Q: What chemical problem does this site on the mitochondrial 10 kDa heat shock protein pose?

A: Its loops and strands set greasy side chains beside charged groups and exposed backbone. A binder must cover the hydrocarbon without leaving the polar groups short of partners. The structures and binding effects discussed here may be plausible, but they are computed, not measured.

Q: The target sequence is MAGQAFRKFLPLFDRVLVERSAAETVTKGGIMLPEKSQGKVLQAKVVAVGSGSKGKGGEIQPVSVKVGDKVLLPEYGGTKVVLDDKDYFLFRDGDILGKYVD

The starting minibinder, our initial template, is DLEELMEKIREAVELLMEAEEENQEEIIRELRSLFEEFIEELREEYDSEGINILKILLIEIEEEYPGNEAFEFVKEALEEVEELQ

Structure prediction before any mutation:
Amino acid sequence: MAGQAFRKFLPLFDRVLVERSAAETVTKGGIMLPEKSQGKVLQAKVVAVGSGSKGKGGEIQPVSVKVGDKVLLPEYGGTKVVLDDKDYFLFRDGDILGKYVD
Amino acid sequence: DLEELMEKIREAVELLMEAEEENQEEIIRELRSLFEEFIEELREEYDSEGINILKILLIEIEEEYPGNEAFEFVKEALEEVEELQ
Repeated sequence: MAGQAFRKFLPLFDRVLVERSAAETVTKGGIMLPEKSQGKVLQAKVVAVGSGSKGKGGEIQPVSVKVGDKVLLPEYGGTKVVLDDKDYFLFRDGDILGKYVD
Repeated sequence: DLEELMEKIREAVELLMEAEEENQEEIIRELRSLFEEFIEELREEYDSEGINILKILLIEIEEEYPGNEAFEFVKEALEEVEELQ
């Protein structure tokens, strides 16, 4: 659908665009979490990736994650990108702490 | 149209990353031209999301290719577009 592809951000170099997961306000046991523990949500889903970074041999080294991966973000950093009134965040691939695997 | 320009910019950046040093200046001129087209689209129709996208792209490029004079003109033109809003 043309309307669903209206606006798309394509990260450059080794940047990765992510969407932070929704914050949880209640533990799985039903206990309300304190505001401090609900600060920044550090889990995110990769929504777009750059082509990578230049390696020593002149070839592009692809980023370590792919669209759809769930990742763990650092507590600080990232650049906020607003697309279609939604908040996304741009991180360098090397700054992402890890990815969740099944 | 801005989405098409974004795709062309990404392709040009990929070429720049792979290029021999002697070929980089030609690719940088192409990138400048693409950014100027991006700015011209923003002048014709205000788009605050598009302005922010271009600002982020220019920051990313400056981090990888700092001090490149080809992009200083683009930055100045973008600031001018923002002031008209």

How do they meet?

A: Binder helix 1 runs along target L10, L12 and F13 toward the S51 loop. Helix 3 covers target F9, V81 and L83, then brings glutamates up to target R15 and R92.

Q: What do binder replacements E7P, E14R and I53R do?

A: They are predicted to impair binding severely, and no reliable pose emerges. In the template, E7 touches target L10, E14 touches S51, and I53 lies against F9 and L83. Proline may disrupt helix 1, and arginine at 53 would bring charge to a greasy patch.

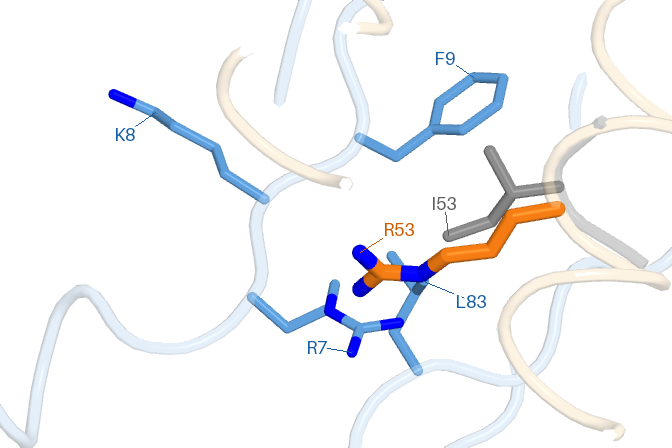
I53R overlaid on the template's pose near target R7, F9 and L83, with the old side chain gray, the new one orange and target residues blue. Each close-up shows one of several predicted models, with close polar atoms joined by dashes; the description keeps to bonds found in a majority of the models.

Q: How about M17V, E60R and E63R?

A: This variant is computed to be highly unfavorable, with no dependable placement. Template M17 covers target F13, S53 and I60, while E60 touches target R15 and E63 pairs with R15 and R92. Arginines at those two helix 3 positions would probably repel the target's own.

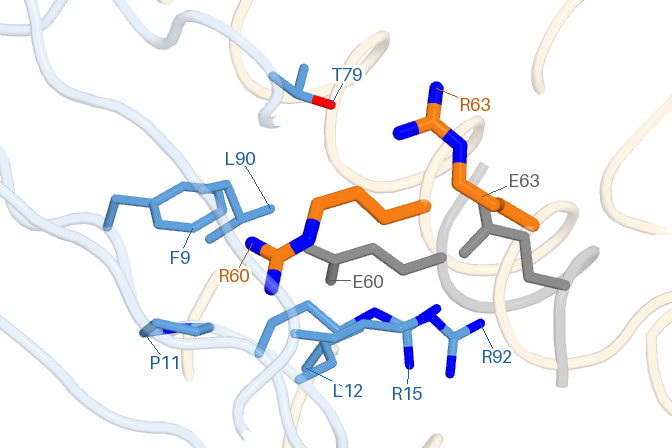
E60R and E63R overlaid on the template's pose near target L12, R15 and R92.

Q: And R10Q, D47G and E60M?

A: Together they are predicted to impair binding. The pose shifts, and Q10 hydrogen-bonds to target S51, giving up arginine's bond to the V49 backbone. M60 lies against target L12, R15 and L90 but loses F13 and glutamate's bond to the L12 backbone. Loop position 47 has no lasting contact either way.

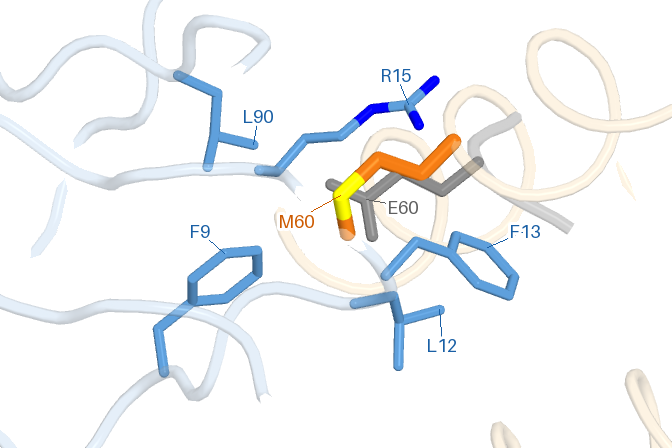
E60M beside target L12, F13, R15 and L90.

Q: What follows from L2M, E63Q and E64K?

A: They are predicted to impair binding greatly, leaving the pose uncertain. Binder L2 has no regular target contact, but E63 and E64 both form salt bridges with target R15 and R92. Neutralizing one and reversing the other plausibly removes that attraction.

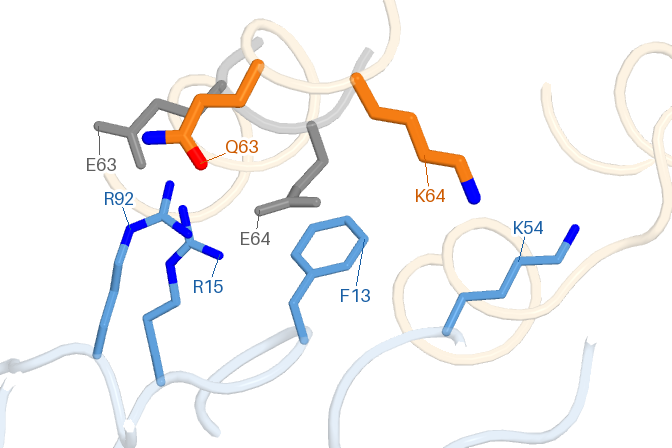
E64K and E63Q overlaid on the template's pose near target F13, R15 and R92.

Q: What about L2W, E64I and Y65V?

A: The combination is computed to be very unfavorable and yields no trustworthy pose. Isoleucine cannot reproduce E64's salt bridges, and valine may be too short to reach target F13 as the loop residue Y65 does.

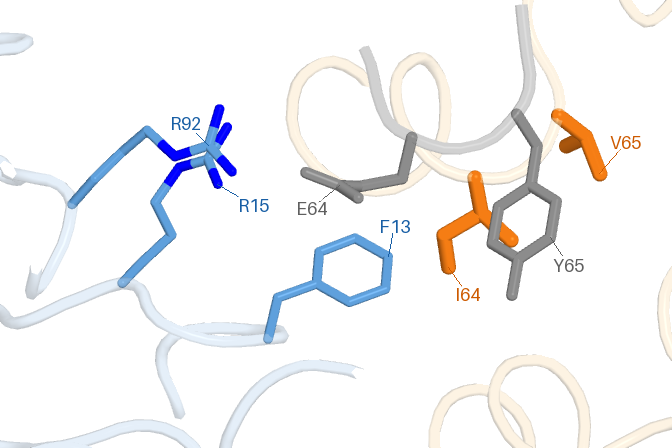
E64I and Y65V near target F13, R15 and R92.

Q: How do M6Q, L57M and E60M fare?

A: They are predicted to improve binding, and this variant becomes the template. In helix 1, Q6 keeps methionine's contact with target L10 and adds hydrogen bonds to the K8 and L10 backbone, a natural job for an amide. M57 retains target L12 but drops F9. M60 trades a backbone hydrogen bond for a nonpolar side chain across L12, F13, R15 and L90. E60M also appears in an unfavorable variant, so it cannot take the credit alone.

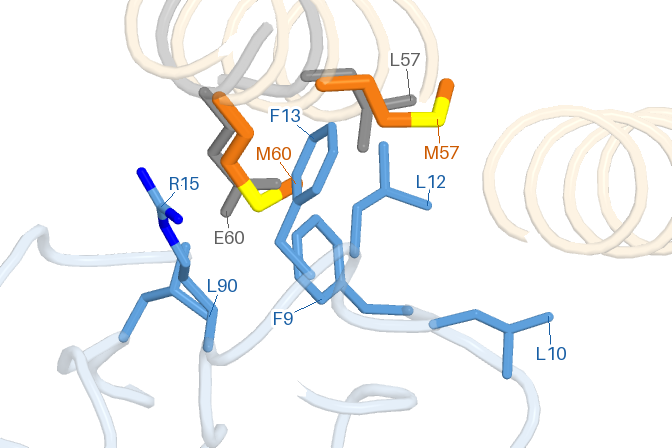
E60M and L57M beside target F9, L12, F13, R15 and L90.

Q: On that template, what do M17I, M57G and E63A do?

A: They are computed to be strongly unfavorable. I17 keeps methionine's partners and adds target K54, but G57 only grazes L12, and A63 loses the salt bridges to R15 and R92. The two truncations in helix 3 seem the likelier cause.

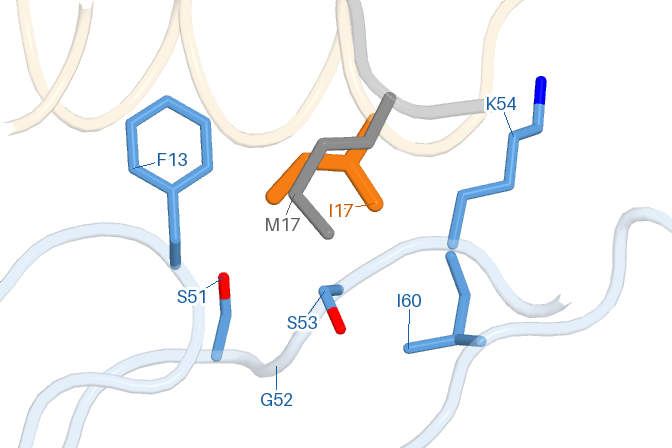
M17I beside target F13, S53, K54 and I60.

Q: And V13T, E20Q and N52Q?

A: This set is computed to be favorable and is carried forward as the template. T13, similar in shape to valine, still sits against target L12 and F13, and Q20 stays uninvolved. In helix 3, the longer Q52 reaches target V81 and hydrogen-bonds to the V82 backbone, where asparagine had no steady partner. That may explain the gain, though no variant isolates it.

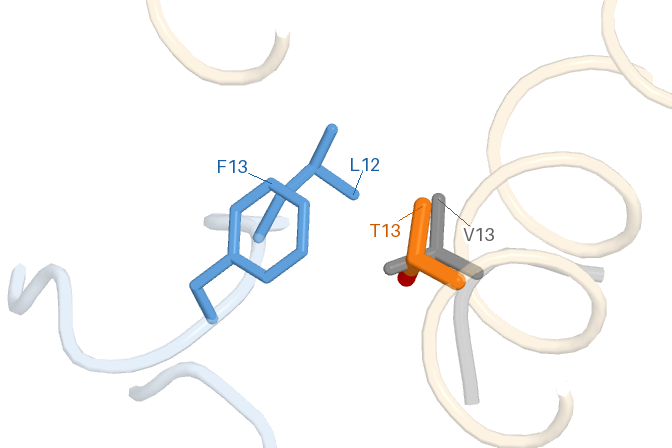
V13T beside target L12 and F13.

Q: What happens with E7R, E14R and E21R?

A: Predicted binding is essentially unchanged, so the template stays. Binder position 7 loses its salt bridge to target R7 but still touches L10. Position 14 loses a hydrogen bond to target S51 but still rests on S51 and I60, and position 21 remains out of contact. Those polar links appear dispensable.

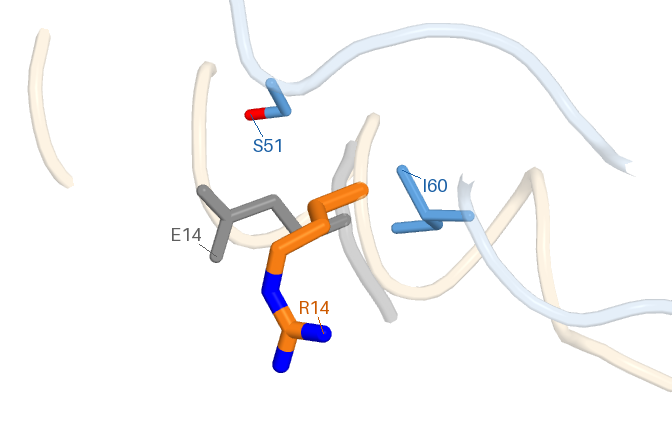
E14R beside target S51 and I60.

Q: What of R10E, M17E and I53V?

A: They are predicted to impair binding sharply. E10 keeps target L12 but loses G50 and the V49 backbone bond, which needs a donor such as arginine. E17 bonds to the target K54 backbone but leaves S53 and I60, and the smaller V53 no longer reaches L83.

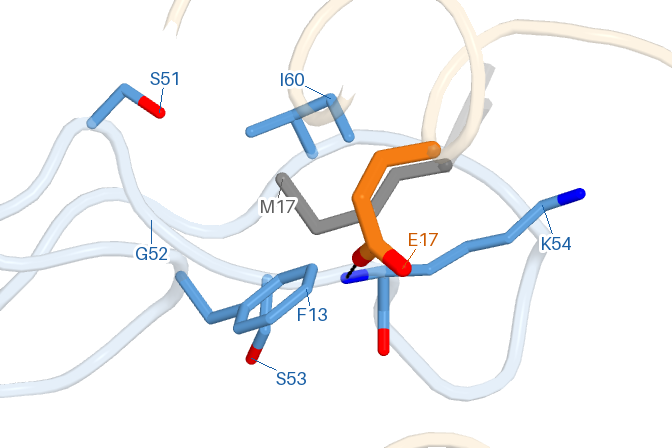
M17E beside target F13, S53, K54 and I60.

Q: How about Q6H, R10H and I56Y?

A: The result is computed to be very unfavorable. Both histidines touch target L10, but the backbone bonds from Q6 to K8 and L10, and from R10 to V49, disappear. Y56 keeps target F9 and V81, adding T79 and a bond to the K80 backbone, which apparently fails to compensate.

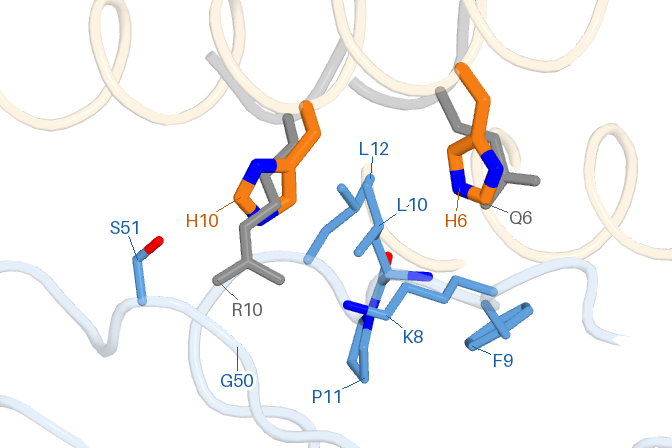
R10H and Q6H near target K8, F9, L10, L12 and G50.

Q: And Q6H with E7D and E64D?

A: These are predicted to impair binding. H6 bonds to the target L10 backbone but not to K8, and D7 loses touch with target R7 and L10. D64 keeps its salt bridges but no longer rests against R15. Binder R10 also loses its V49 bond, so the cost may be spread out.

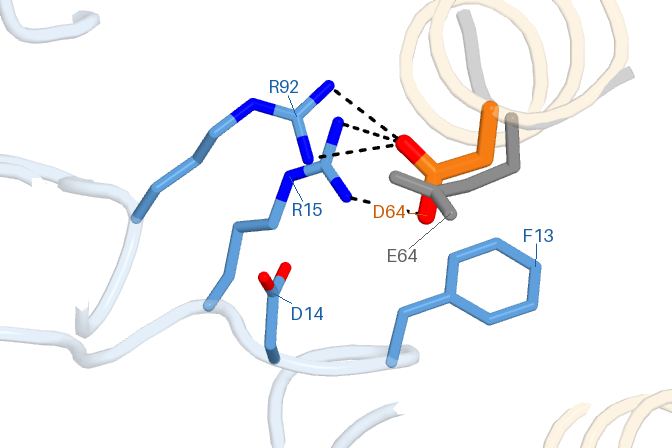
E64D beside target F13, D14, R15 and R92.

Q: What do I53E, I61V and E64D give?

A: This variant is computed to be unfavorable. E53 gains a salt bridge with target R7 but gives up L83, V61 still touches F13, and D64 again loses close packing with R15. The new charge pair seems not to repay the lost packing.

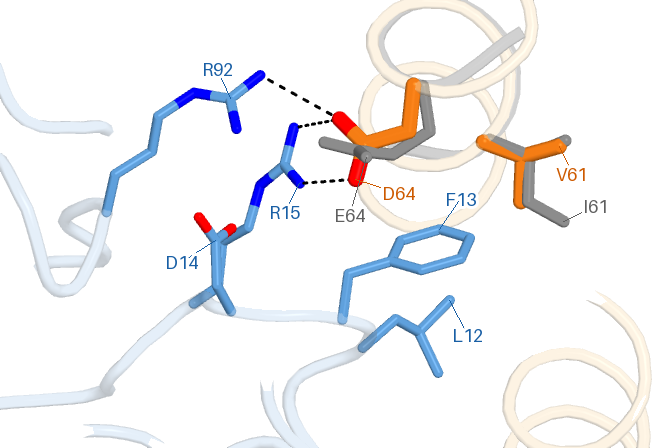
E64D and I61V near target L12, F13, R15 and R92.

Q: What about I56F, E63D and Y65I?

A: They are predicted to impair binding heavily. F56 adds target T79 to F9 and V81, and D63 still pairs with R15. However, I65 loses target F13, as does binder M60, and E64 stops packing against R15. Poorer coverage of F13 is one possible reason.

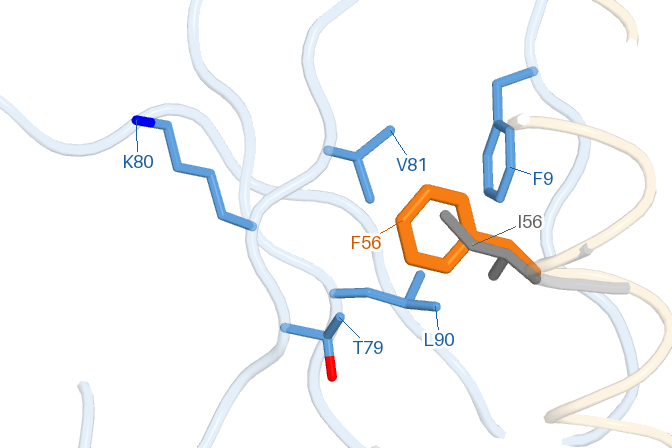
I56F beside target F9, T79 and V81.

Q: And M17F, E49I and M60S?

A: The trio is computed to be unfavorable. F17 exchanges target I60 for K54. In helix 3, I49 removes a like-charge encounter with target D84 and touches F6, but forfeits L83 and the bond to D84's backbone. The small S60 keeps target L12 and F13 but falls short of R15.

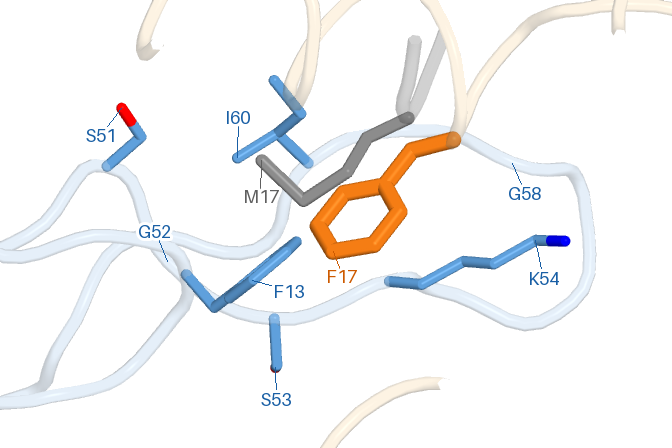
M17F beside target F13, S53, K54 and I60.

Q: How do E7Y, E49F and E63Y fare?

A: They are predicted to impair binding by a wide margin. Y7 keeps target L10 without the salt bridge to R7. F49 touches target R7, L83 and D84 but loses the backbone bond, and Y63 merely brushes R15. Binder Q52 also loses V81 and V82, suggesting that the rings unsettle helix 3's fit.

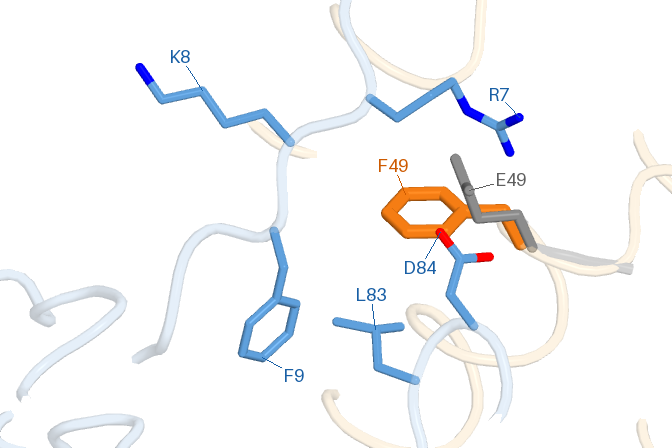
E49F near target R7, L83 and D84, with the old binder overlaid on the new pose.

Q: What do I9A, M17E and I53V do?

A: They are computed to be unfavorable. A9 in helix 1 loses target L12, E17 again leaves S53 and I60, and V53 again misses L83. The penalty is smaller than when R10E accompanies the same pair, suggesting that binder R10 matters more than I9.

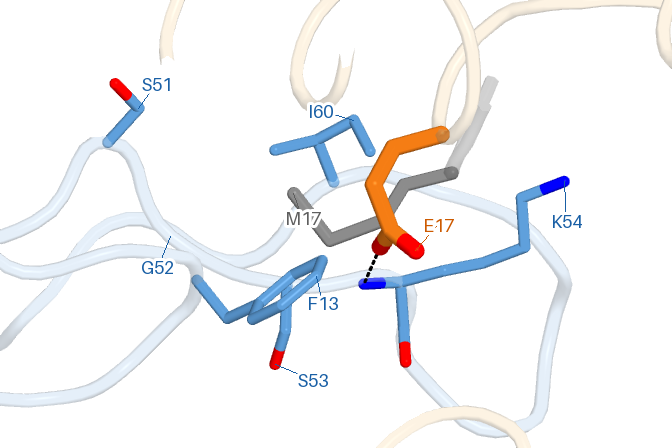
M17E near target F13, S53, K54 and I60.

Q: Which design is best overall?

A: The template carrying M6Q, V13T, E20Q, N52Q, L57M and E60M. It is predicted to improve binding greatly over the start, with a confidently modelled interface. Its sequence is DLEELQEKIREATELLMEAQEENQEEIIRELRSLFEEFIEELREEYDSEGIQILKIMLIMIEEEYPGNEAFEFVKEALEEVEELQ

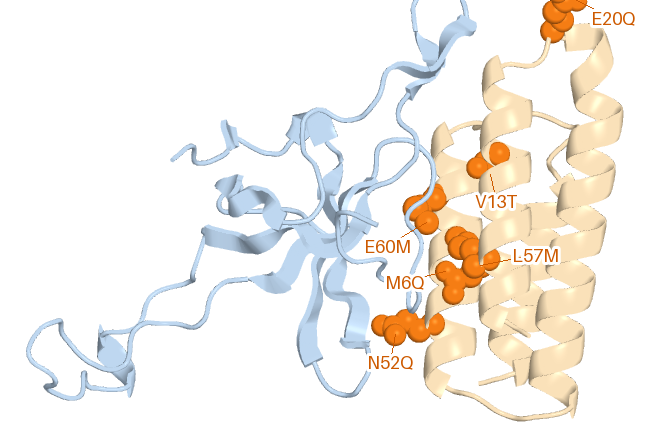
The final complex, target pale blue and binder pale orange, with side chains that differ from the start as orange spheres.

Q: What does this target want from a binder?

A: Because the replacements come in groups, lessons about single positions are inferences. The predictions favor nonpolar cover for target F9, L12, F13, I60, V81 and L83, supplied by binder M17, I53, I56, M57, M60, I61 and Y65. They favor long hydrogen-bond donors facing exposed target backbone: binder Q6 for K8 and L10, R10 for V49, and Q52 for V82. They also favor glutamates at binder 63 and 64, opposite target R15 and R92.

Charge seems negotiable at binder 7, 14 and 21. The predictions argue against removing or reversing the charge at 63 and 64, replacing R10, shrinking or charging 53, enlarging 56 to an aromatic ring, and putting proline or glycine in the contacting helices.